The target is a DUF1330 domain-containing protein from Myxococcota.

Target sequence: MSRPRRPHSPLHRSDRRHVGRGGARTMTAYCLWNVRAVHDPAAMADYVAKVPPTVAQFGGEYLVVGGPLEPVEGEWRPDYPVLIRFPSMASARAWYDSPEYGALREQRLRATSGDAVFMDSSGVTEHLAPRPDAPSGRAH

Starting binder: MKELELSKEDIKIIVSEDYEEGLKKLRKLYEQYGLDELFKAVIKAIEEGKGTEMAENDERLPFMIHEFVVEVEQ

Predicted complex (target, then binder):
């Protein structure tokens, strides 16, 4: 399916939504936290005041902070979810492991209980992407 | 010169179930005092509320501030 499509001239406007779709080398990463409990509210308040600039420095964007939540099915009931989008898993990891974030990360870990997972679509791209295989005459 | 001190009534509004009223209160304080004074006042309110019935409000206050900071800085 990676066969060429009819060449359509894209419009040459100053609108810059030019990031390729699907199969990009760098996949957007989504980082999800659930804060289950806050044990040290003052330390958490200090953390949340200082962390957003570090996220922005690495290209991150907050998509969800807390709520509201609407349970739809199943038993999972997050307490306080946070969802951050990064341009790539590499940038998310660079932020997470950075000196700029490091002390804040430790402060959050001492002040709260919760979970975090980073995810992207690299597995889908690697396993389900069209193969540039057989030179069949015309690909669809 | 402009120092902000949050009252218990301010905190109750900020962390109330009426999300929009809480955010509106934060916006007004932000416009009047700036972000730095708002943060100082939040931390002070949390520290002064330790060991009181307001402990639940102490836990929610960081979350309301987090959401607001993301809104104004992002």

All structures and outcomes here are computational predictions, and none has been tested experimentally.

## Candidate 1

The starting binder, our first template, receives tyrosine in place of Ile46, serine in place of Asp58, glutamate in place of Pro62 and leucine in place of Gln74. The candidate is inferior by the score. Neither design docks convincingly, so contacts cannot explain why.

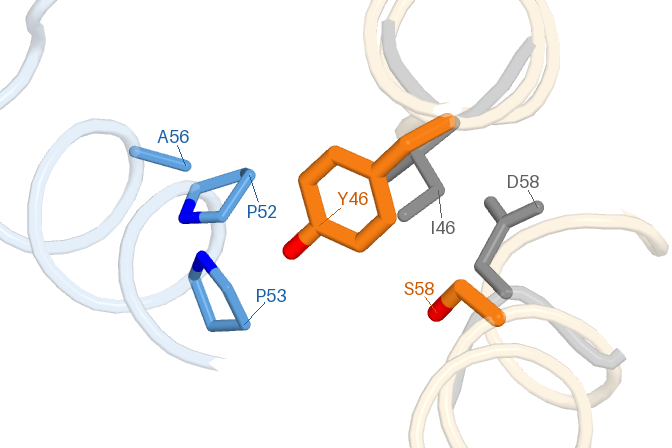
Ile46 to tyrosine and Asp58 to serine near target Pro52, Pro53 and Ala56 (blue), with the old binder overlaid on the new pose, old side chains gray and new ones orange. Here and below, any dashes link polar atoms that lie close in one sampled model; a bond that most other predictions lack is treated as absent in the text.

## Candidate 2

Tryptophan in place of Phe39 and aspartate in place of Glu47, both in helix 3, leave predicted affinity about the same. The binder's placement remains uncertain, and the template stays.

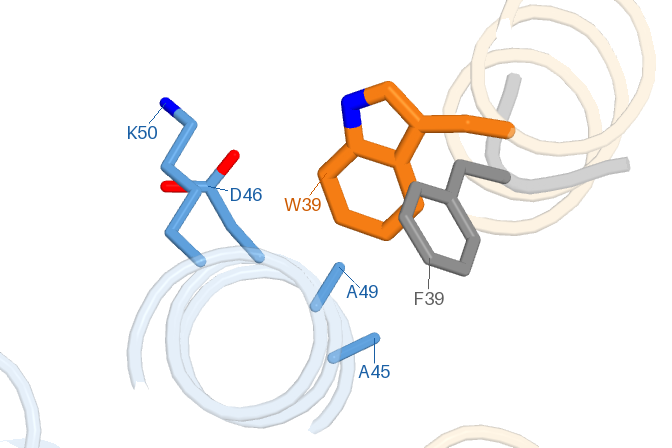
Phe39 to tryptophan, with target Ala45, Asp46, Ala49 and Lys50.

## Candidate 3

Tryptophan in place of Glu47 in helix 3, with alanine in place of Phe63 in helix 4, is expected to hurt. There is still no reliable interface to interpret.

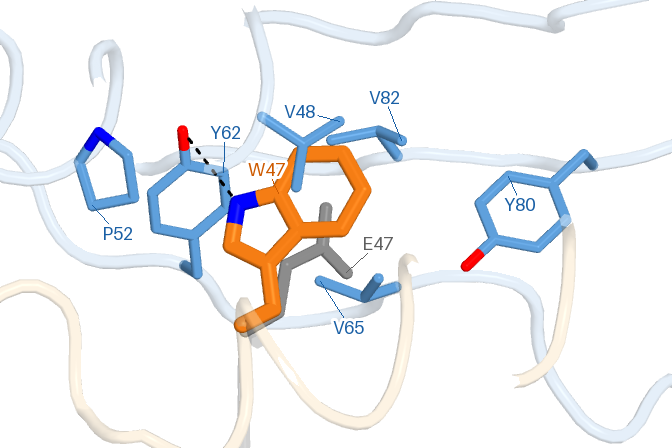
Glu47 to tryptophan near target Val48, Tyr62 and Tyr80, with the old binder overlaid on the new pose.

## Candidate 4

Lysine in place of Glu67, in helix 4, is predicted to boost binding greatly. The binder now has a defined pose, with Lys67 lying against target Val65 and hydrogen bonding to the backbone of target Val65 and Gly67. Lysine can donate hydrogen bonds to carbonyl oxygens while glutamate cannot, which probably anchors the helix. This becomes the template.

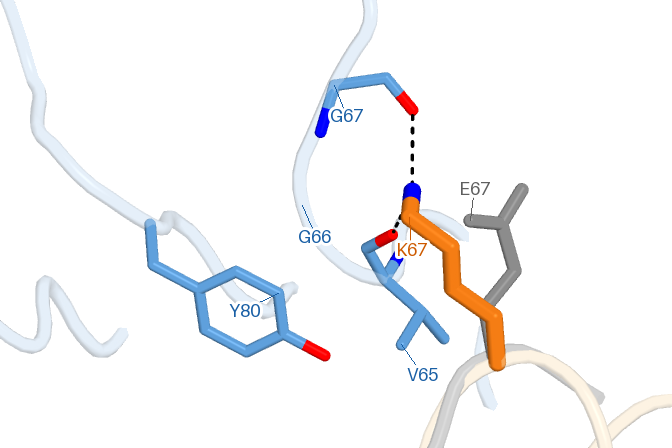
Glu67 to lysine, with target Val65, Gly66, Gly67 and Tyr80.

## Candidate 5

With isoleucine in place of Tyr19 in helix 2 and glutamine in place of Ile65 in helix 4, predicted affinity is far lower. In the template, Tyr19 rests on target Gly67 and Pro68, and Ile65 on target Val48. Neither replacement holds a contact, and the pose changes, suggesting that one or both nonpolar contacts help position the binder.

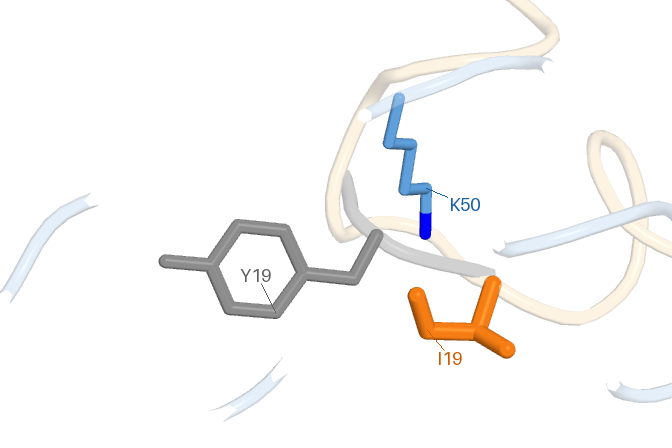
Tyr19 to isoleucine near target Lys50, with the old binder overlaid on the new pose.

## Candidate 6

Phenylalanine in place of His66, in helix 4, is predicted to diminish binding. Histidine sits among target Val48, Val65, Tyr80 and Val82, hydrogen bonding to Tyr80. Phenylalanine cannot make that bond and trades target Tyr80 and Val82 for Val51 and Tyr62. Binder Phe39 and Val69 also lose contacts, so the ring may fit poorly in this template.

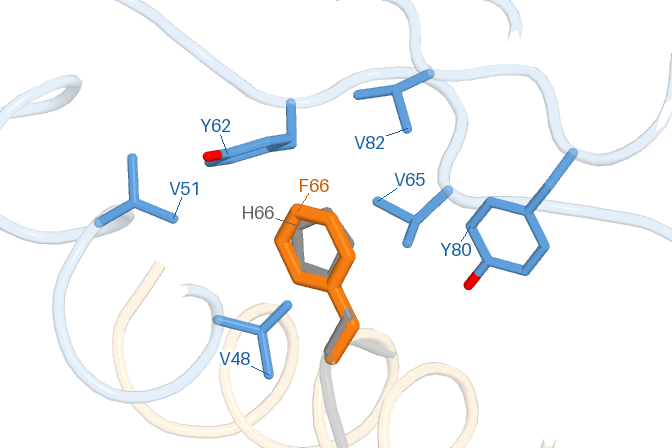
His66 to phenylalanine, with target Val48, Val51, Tyr62, Val65, Tyr80 and Val82.

## Candidate 7

Isoleucine in place of both Glu59 and Glu73, at opposite ends of helix 4, is far inferior by the score. Ile59 still touches target Val38 but lacks glutamate's hydrogen bond to its backbone, and position 73 loses target Pro53. Binder His66 shifts from target Val82 toward Tyr62, and other packing is lost, hinting at a less well seated helix.

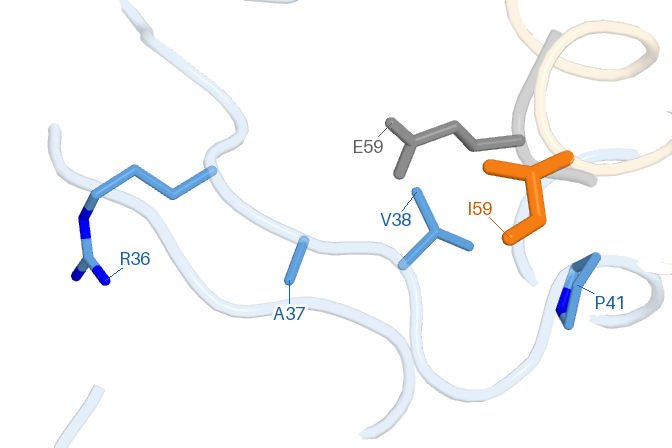
Glu59 to isoleucine, with target Arg36, Ala37, Val38 and Pro41.

## Candidate 8

This candidate has glutamate in place of Asp36, alanine in place of Asp58, leucine in place of Ile65 and asparagine in place of Glu73. Predicted affinity is higher. Binder positions 36 and 58 make no lasting contact before or after. Leu65 keeps target Val48 and adds Ala45, while Asn73 keeps target Pro53 and adds packing and a backbone hydrogen bond at Pro52. Asparagine's amide supplies a donor that glutamate lacks, though no single replacement can be credited. All four carry forward.

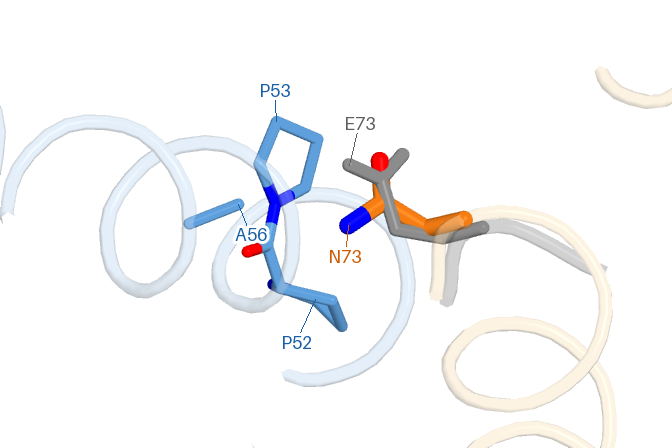
Glu73 to asparagine, with target Pro52, Pro53 and Ala56.

## Candidate 9

Alanine in place of Pro62 and glutamine in place of Glu71, both in helix 4, are expected to help. Ala62 retains target Met44 and Ala45 but gives up Pro41, which binder Ala58 now meets. Position 71 stays off the target, while helix 3 rearranges its contacts. Removing proline may let helix 4 form more regularly, although that replacement is not tested alone. Both enter the template.

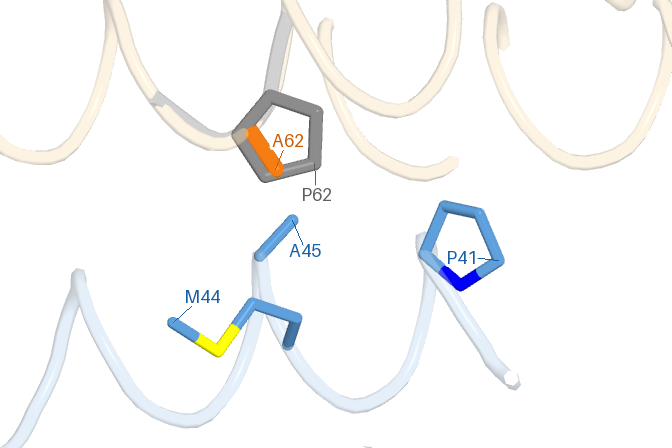
Pro62 to alanine, with target Pro41, Met44 and Ala45.

## Candidate 10

Leucine in place of Ile43, threonine in place of Ile46, aspartate in place of Ala58 and arginine in place of Glu59 are predicted to diminish binding sharply. In helix 3, position 43 moves from target Asp46 to Ala42, and position 46 loses target Pro41. Asp58 puts a charge against that proline. Arg59 keeps target Val38 and gains a salt bridge to Asp79, apparently too little to offset a poorer nonpolar fit.

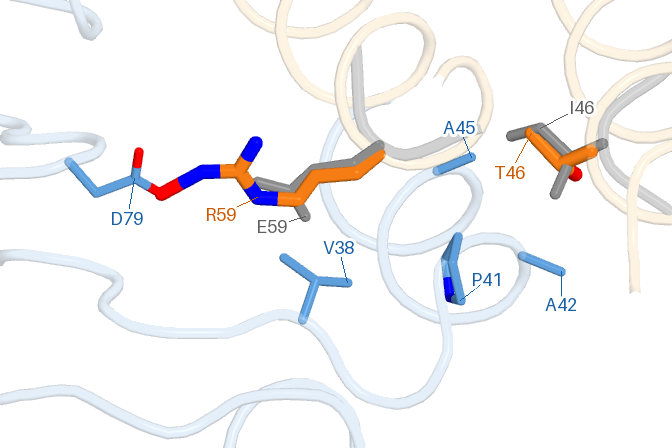
Glu59 to arginine and Ile46 to threonine, with target Val38, Pro41, Ala42 and Asp79.

## Candidate 11

With valine in place of Ile43 and phenylalanine in place of His66, predicted affinity is much lower. The shorter Val43 leaves target Asp46 and only grazes Ala42 and Ala45. Phe66 touches more residues than histidine but loses the hydrogen bond to target Tyr80. Binder Tyr19, Ala58 and Ala62 each lose a contact, which may outweigh gains by Phe39 and Glu59.

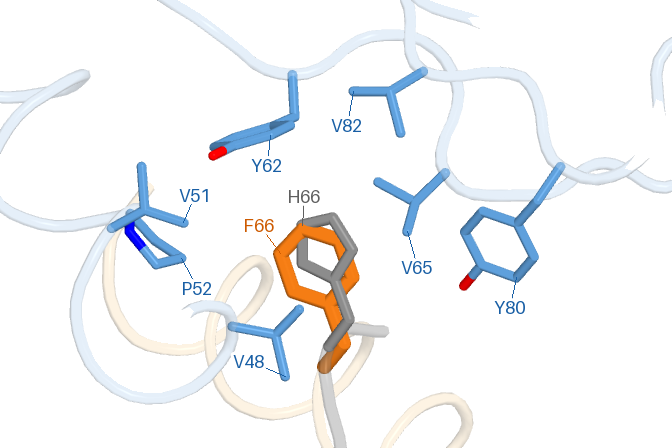
His66 to phenylalanine, with target Val48, Val51, Pro52, Tyr62, Val65 and Tyr80.

## Candidate 12

Alanine in place of Phe39, together with phenylalanine in place of His66, is superior by the score. Position 39 now only brushes target Ala49. Phe66 keeps target Val48 and Val65 and exchanges the Tyr80 hydrogen bond for packing against Tyr62 and Val82. Binder Phe63 picks up target Val35, and Asn73 regains its hold on target Pro52. Trimming position 39 may let Phe66 settle into this hydrophobic pocket, but alanine is never tested alone. Both replacements are kept.

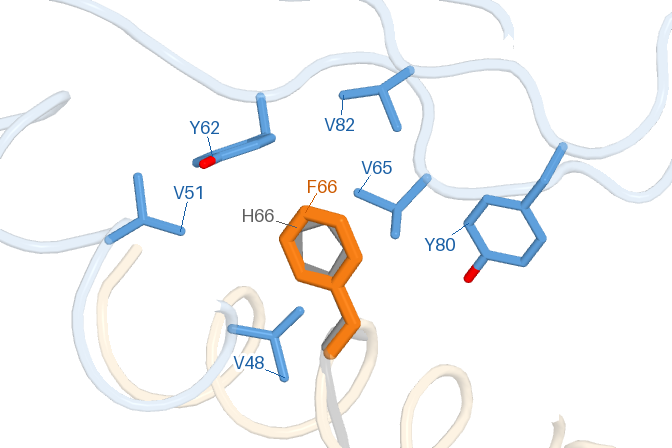
His66 to phenylalanine, with target Val48, Tyr62, Val65 and Val82.

## Candidate 13

Alanine in place of Glu59 and threonine in place of Val69 make little difference to predicted binding. Ala59 still meets target Val38, so the charge seems dispensable here. Valine's packing against target Ala49 and Pro52 fades to a light touch with threonine. The template is unchanged.

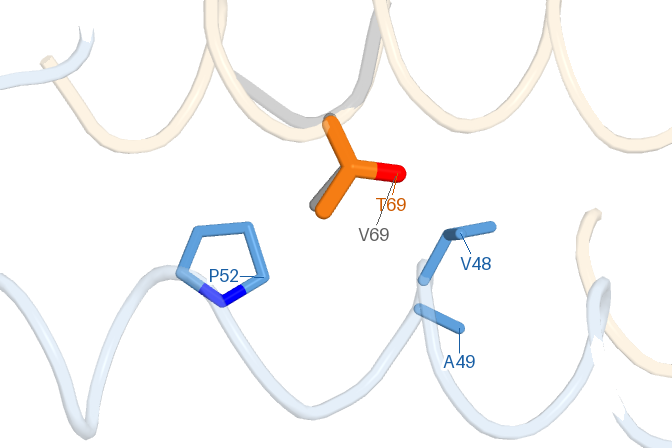
Val69 to threonine, with target Val48, Ala49 and Pro52.

## Candidate 14

Isoleucine in place of Phe66 is expected to hurt badly. It keeps target Val48 and Val65 and adds Tyr80, but no longer reaches Tyr62 or Val82. Binder Tyr19 also loses target Pro68. Hydrophobicity alone seems insufficient, and the pocket probably prefers a flat ring to a shorter, branched side chain.

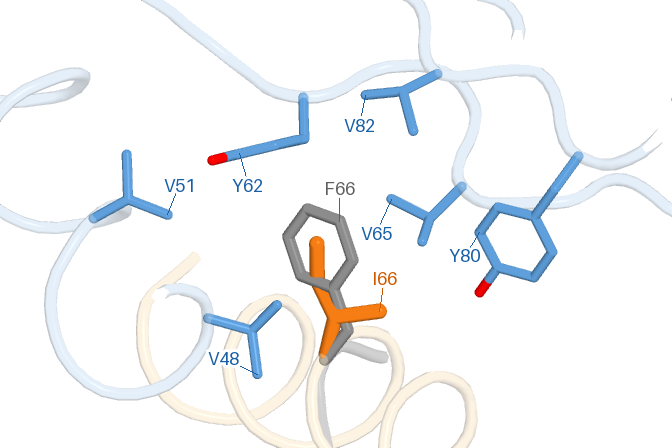
Phe66 to isoleucine, with target Val48, Tyr62, Val65, Tyr80 and Val82.

## Candidate 15

With tryptophan in place of Ala62 and tyrosine in place of Leu65, the candidate is far inferior by the score. Trp62 keeps target Met44 and swaps Ala45 for Val38 and Val48, while Tyr65 retains leucine's partners. Binder Phe63 loses target Val38, and Val69 slips from target Ala49 and Pro52 to Val48. The added bulk plausibly displaces helix 4.

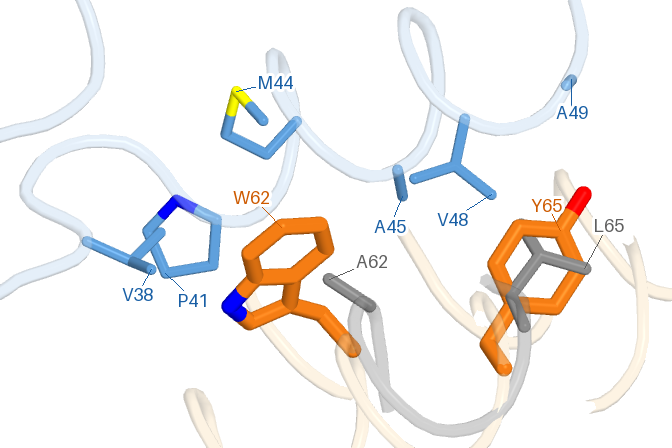
Ala62 to tryptophan and Leu65 to tyrosine, with target Val38, Met44, Ala45 and Val48.

## Candidate 16

Here the binder has leucine in place of Ile11, valine in place of Ile43, isoleucine in place of Leu65 and glutamate in place of Lys67. Predicted affinity is far lower. Position 11, in helix 1, stays off the interface, and Val43 keeps target Asp46. Ile65 loses target Ala45 and Val48. Glu67 hydrogen bonds to target Tyr80 but forfeits the backbone bonds to Val65 and Gly67. Given candidate 4, losing lysine probably explains much of the drop.

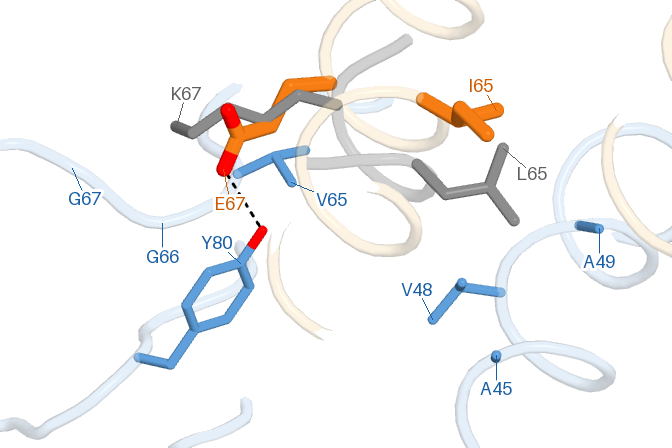
Lys67 to glutamate and Leu65 to isoleucine, with target Ala45, Val48, Val65, Gly67 and Tyr80.

## What the predictions favor

The best design is candidate 12, far superior to the start by the score and with a confidently modelled interface.

Final binder: MKELELSKEDIKIIVSEDYEEGLKKLRKLYEQYGLEELAKAVIKAIEEGKGTEMAENAERLAFMLFKFVVQVNQ

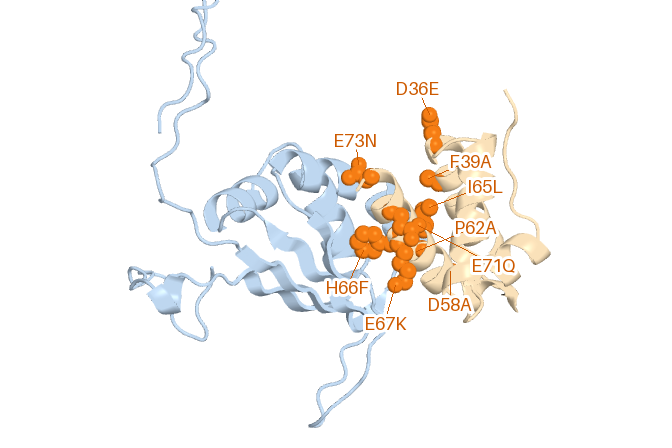
The final complex, with the target pale blue, the binder pale orange and side chains that differ from the start as orange spheres.

The predictions favor a binder that lays helix 4 along a largely nonpolar surface and hydrogen bonds to the target's backbone. The clearest preferences are lysine at binder position 67, donating to target Val65 and Gly67, and a ring at position 66, in the pocket of target Val48, Tyr62, Val65 and Val82. Histidine serves there, while phenylalanine is favored only when accompanied by Ala39.

Combined replacements also support small Ala58 and Ala62 beside target Pro41, Met44 and Ala45, Leu65 against target Ala45 and Val48, and Asn73 bonding to target Pro52. Binder Tyr19, Ile43, Ile46, Phe63, Val69 and Val70 supply the surrounding nonpolar packing, and Gln74 bonds to the backbone of target Tyr62.

The predictions disfavor glutamate at binder position 67 and isoleucine at 66. Less certainly, because the replacements come in groups, they argue against bulky aromatics at 62 and 65, losing Tyr19, and polar side chains at 46 and 58.